Q: The target is an HTH arsR-type domain-containing protein from Bacillales.

Target sequence: MEFKRMNINLKQQKLISNPLRVKIIYLLAEEPMTSKQVAEALEMSPGNIHYHIQQLYKNDILELTEVRENKGINEKYYQSKATHFDLEEGVEKAKAEKVDSSQTFIDFSESDLKAFNNEFSQLLLKYLKKSVTKSEEKRQSYKLYLEIKQTKEEEVE

Starting minibinder: SNPLADFIKEMIKIYEKKVEDNPEGREELELIINWFEEIIEKGLLEELEQLLEALEEFAEEYLQ

A: All structures and outcomes here are model predictions, and experiments might show different effects on binding.

Q: What does the first step, A54L in the binder's third helix, do?

A: It is far inferior by the score. The binder's A54 rests against target Y51, and with leucine there the complex cannot be placed reliably. The space beside that ring probably has room for only a small side chain.

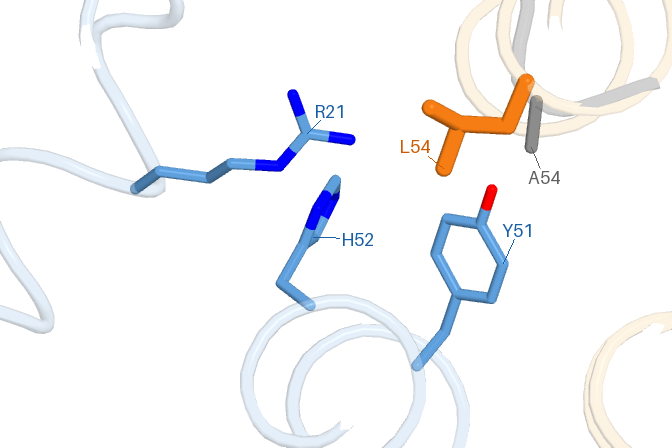
A54L on the earlier design's pose near target R21, Y51 and H52, with the old side chain gray, the new one orange and target residues blue. These views use one predicted model apiece and draw its polar contacts as dashes; a bond that most other predictions lack is treated as absent in the text.

Q: And E57F, further along that helix?

A: This is predicted to weaken binding. The glutamate forms a salt bridge with target R21, whereas phenylalanine lies against target K14. That nonpolar contact seems a poor trade for a charge pair.

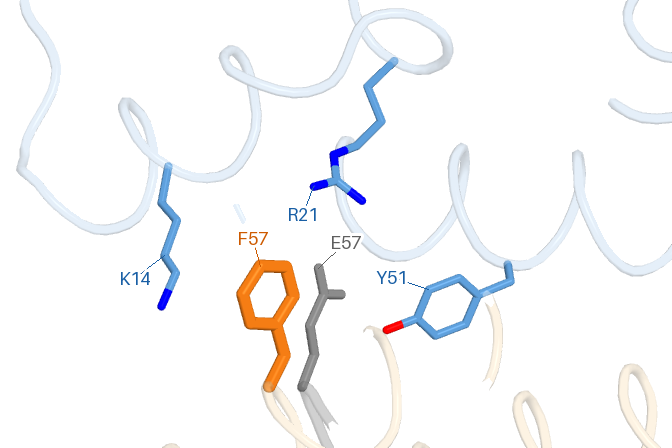
E57F with target K14, R21 and Y51.

Q: What about I32W in the second helix?

A: It is predicted to destabilize the complex greatly. Isoleucine sits against target Y51. Tryptophan reaches target G47, H50, Y51 and Q54, but with the binder docked differently. The bulky ring likely cannot fit the original arrangement, so touching more residues brings no advantage.

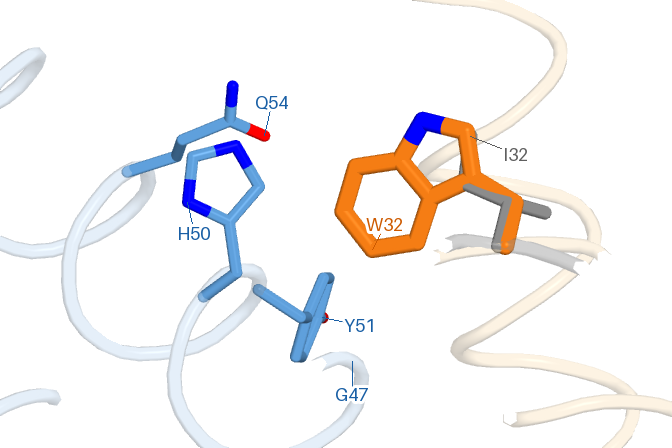
I32W with target G47, H50, Y51 and Q54, the old binder laid onto the new pose.

Q: How does E47Y, in the third helix, fare?

A: Predicted binding is much weaker. The binder's E47 hydrogen-bonds to target S45 and nestles against target N48, while the tyrosine variant has no dependable docking. A large ring may be unable to replace a carboxylate in this polar spot.

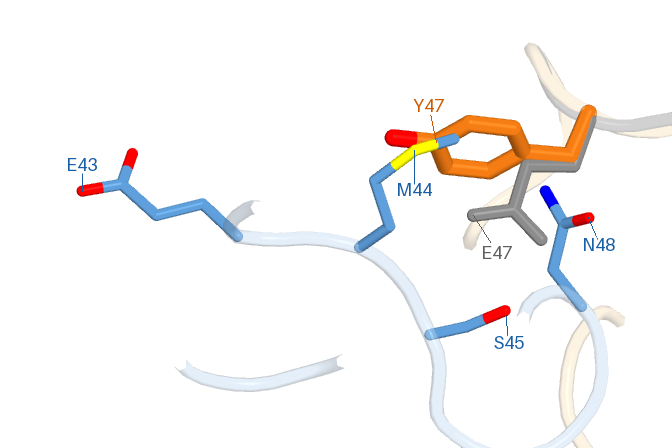
E47Y on the earlier design's pose near target E43, M44, S45 and N48.

Q: What happens with Q50I, one turn along?

A: By the score, it is far inferior. Glutamine hydrogen-bonds to target N48, which isoleucine only grazes. The shorter, branched side chain has no polar group, so it presumably leaves that asparagine short of a partner.

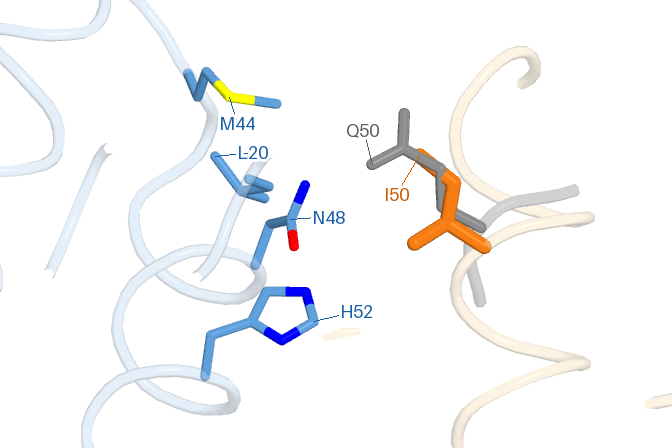
Q50I with target L20, M44, N48 and H52.

Q: And L45Y, early in the third helix?

A: Predicted binding is essentially unchanged. Neither leucine nor tyrosine engages the target consistently, and the incumbent, the best design so far, is still the starting sequence.

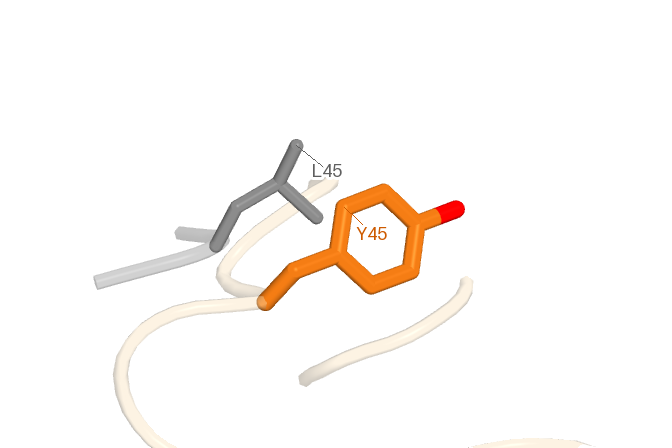
L45Y, with no target residue close enough to draw.

Q: What does E47Q do?

A: It is predicted to destabilize the complex. Glutamine keeps the hydrogen bond to target S45 but loses the close fit against target N48. The two side chains are similar in size, which suggests that the carboxylate itself matters, perhaps as a stronger hydrogen-bond acceptor.

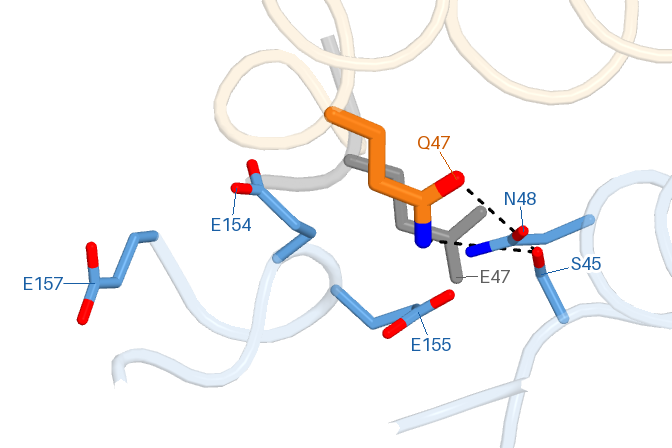
E47Q with target S45, N48, E154, E155 and E157.

Q: How about E28R in the second helix?

A: The variant is inferior by the score. Glutamate has a hydrogen bond to target Q55 and a salt bridge with target K58. Arginine lies along Q55 and hydrogen-bonds to it and to target Y51, while the binder's E27 takes over the bridge to K58. Despite these contacts, a long, positive side chain may sit poorly so near the lysine.

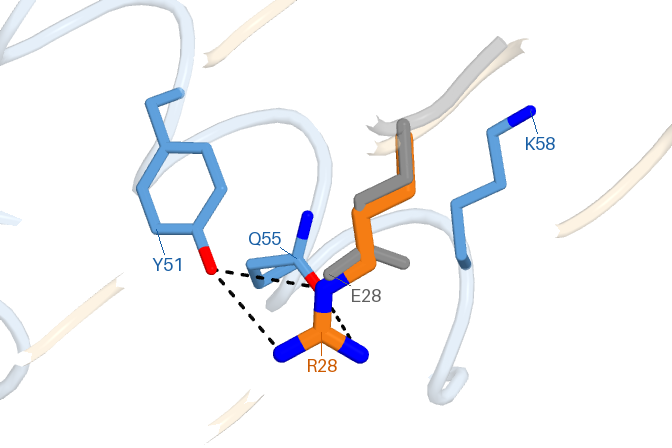
E28R with target Y51, Q55 and K58.

Q: And E28T at the same position?

A: It is predicted to strengthen binding and becomes the incumbent. Threonine gives up the bond to target Q55 and replaces the salt bridge to target K58 with a hydrogen bond. Elsewhere, the binder's E57 gains a hydrogen bond to target Y51. The negative charge at 28 thus appears dispensable, and a short polar group may let the helices settle better.

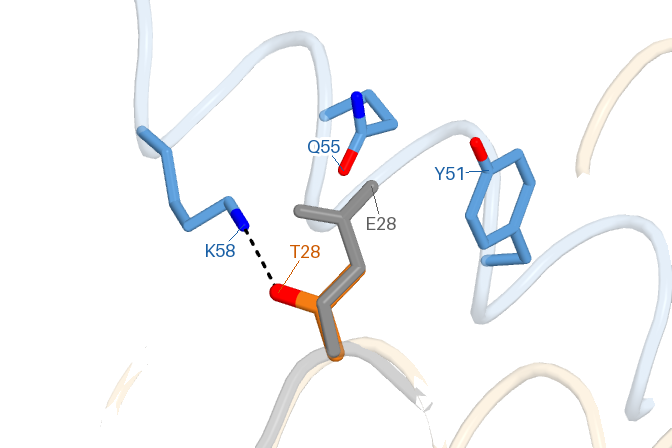
E28T with target Y51, Q55 and K58.

Q: With T28 carried forward, what does I40L in the second helix do?

A: It is predicted to weaken binding sharply. Neither residue keeps a lasting contact with the target, so the contacts offer no explanation. The change in branching might disturb the binder's own packing.

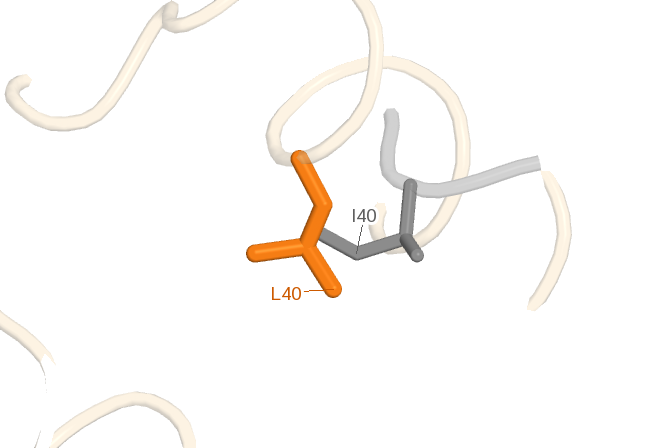
I40L, with no target residue close enough to draw.

Q: What about E61D, near the end of the third helix?

A: It is about level with the incumbent by the score and is not kept. Both acids form a salt bridge with target K11, whose flexible side chain can probably accommodate the shorter reach.

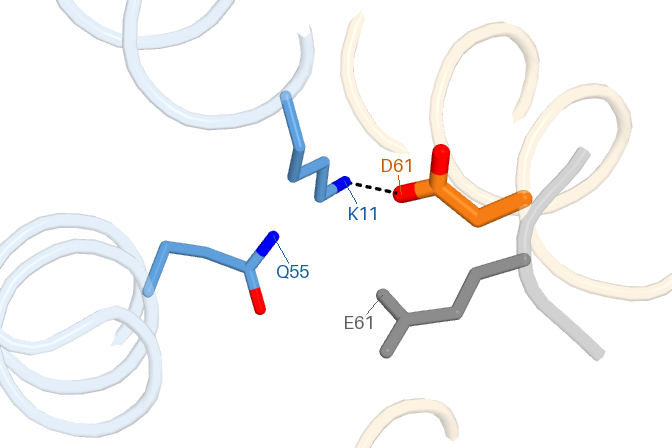
E61D with target K11 and Q55.

Q: How does L44Y, in the loop between the second and third helices, fare?

A: It is predicted to stabilize the complex, giving a new incumbent. Leucine only brushes target S45, while tyrosine rests against it. The pose shifts, and the binder's E38 gains contact with target P46, as does the binder's E47 with target S45. The broad ring plausibly helps close this edge of the interface.

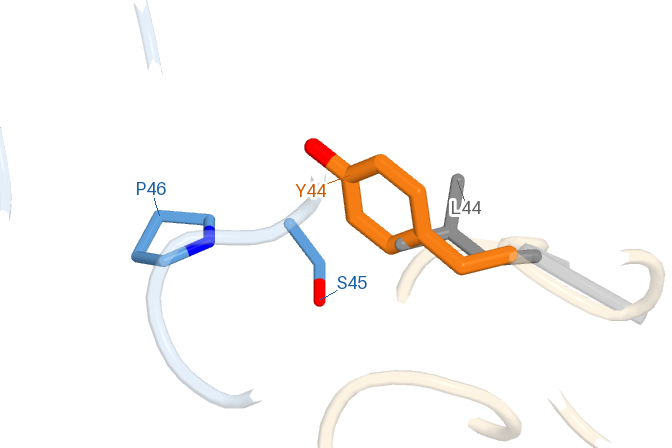
L44Y with target S45 and P46, the old binder laid onto the new pose.

Q: Building on E28T+L44Y, what does E46N in the third helix do?

A: It leaves predicted binding about the same and is not adopted. Neither side chain holds on to the target, which may be why losing the charge matters little.

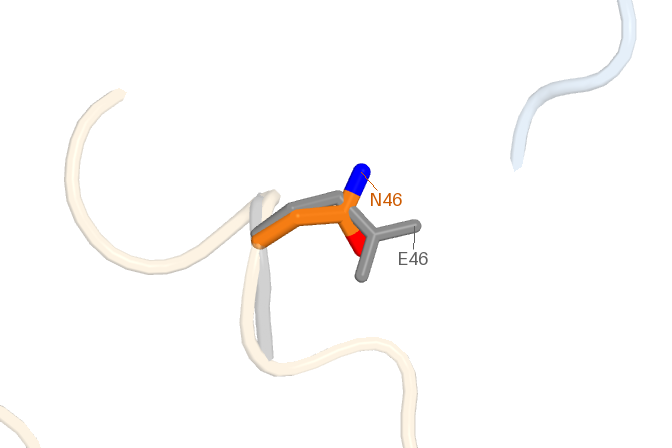
E46N, the old binder laid onto the new pose, with no target residue close enough to draw.

Q: And E47F, next door?

A: This mutation is predicted to destabilize the complex severely. In the incumbent, E47 fits against target S45 and N48, hydrogen-bonding to both side chains and to the S45 backbone. Phenylalanine retains none of this. The pose shifts, and binder E38 and Y44 lose their contacts with target P46 and S45, respectively. The glutamate seems to anchor this whole region.

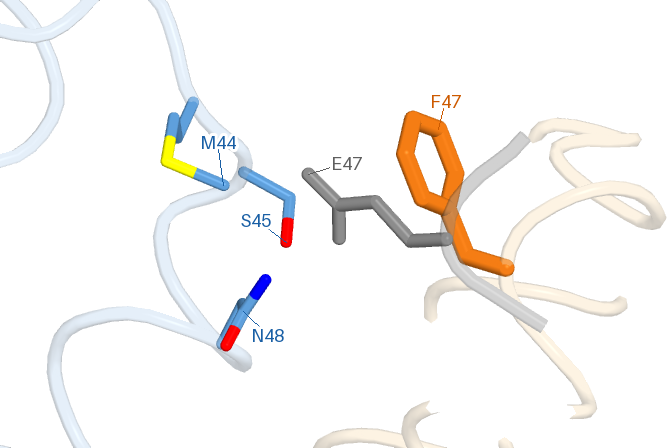
E47F with target M44, S45 and N48.

Q: What comes of E49P in the third helix?

A: The score hardly moves, so the incumbent stays. Neither residue has a persistent target contact. Proline often disrupts helices, but it may be tolerated this close to the start of one.

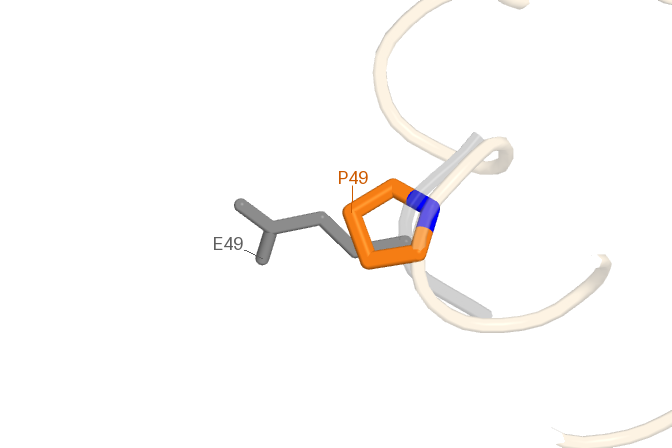
E49P, with no target residue close enough to draw.

Q: What about K18E in the first helix?

A: Predicted stability is much the same, and the mutation is left out. The pose shifts, but neither lysine nor glutamate finds a regular partner on the target, so the charge here appears unimportant.

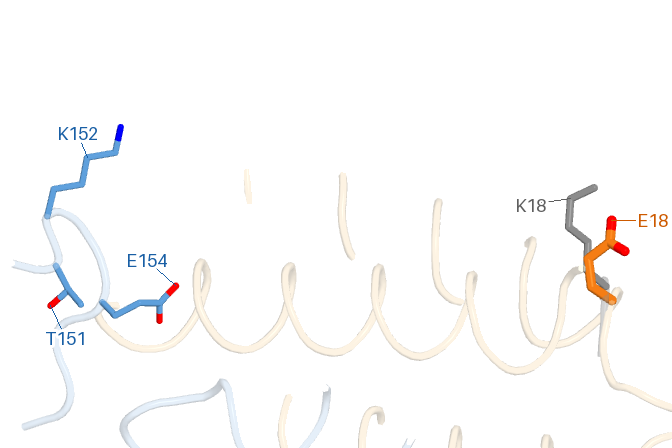
K18E with target T151, K152 and E154.

Q: And L45Y, now that tyrosine occupies binder position 44?

A: Again it is neutral by the score, and the incumbent stands. As before, neither side chain at 45 stays in touch with the target.

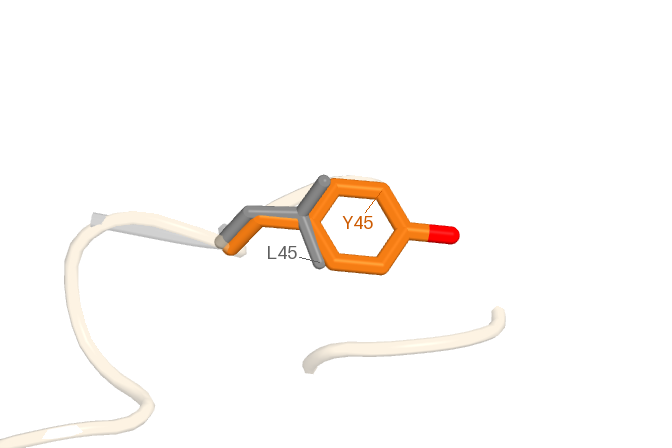
L45Y, with no target residue near enough to show.

Q: Which design is best overall?

A: E28T+L44Y, which is far superior to the start by the score and has a confidently predicted interface.

Final sequence: SNPLADFIKEMIKIYEKKVEDNPEGRETLELIINWFEEIIEKGYLEELEQLLEALEEFAEEYLQ

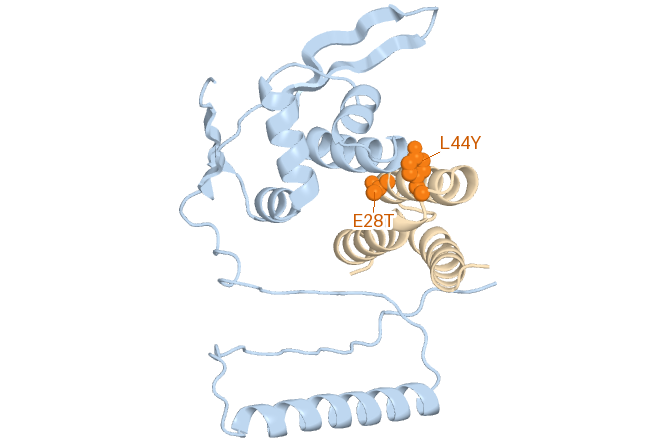
The whole final complex, with the target pale blue, the binder pale orange and side chains that differ from the start as orange spheres.

Q: What does this target want from a binder?

A: The predictions favor a snug nonpolar center around target Y51, formed by binder I32, W35 and a small A54. W35 also covers target G47 and N48, and binder L31 meets target Q54, though neither binder position is varied here.

Beside that center, they favor polar partners for target S45 and N48, namely glutamate at binder 47 and glutamine at 50. Tyrosine at binder 44 adds a surface against target S45, while binder E38 touches target P46 and hydrogen-bonds to the backbone of target G47.

Acids at binder 57, 60 and 61 pair with target R21, K14 and K11, respectively, with either glutamate or aspartate serving at 61. Facing target K58, the short, polar threonine is preferred at binder 28.

The predictions disfavor extra bulk at binder 32 or 54, aromatic rings or glutamine at 47, nonpolar replacements at 50 or 57, and arginine at 28. Binder positions 18, 45, 46 and 49 tolerate the mutations tried, but lying outside the interface does not make a position safe to change, and isoleucine is strongly favored over leucine at 40.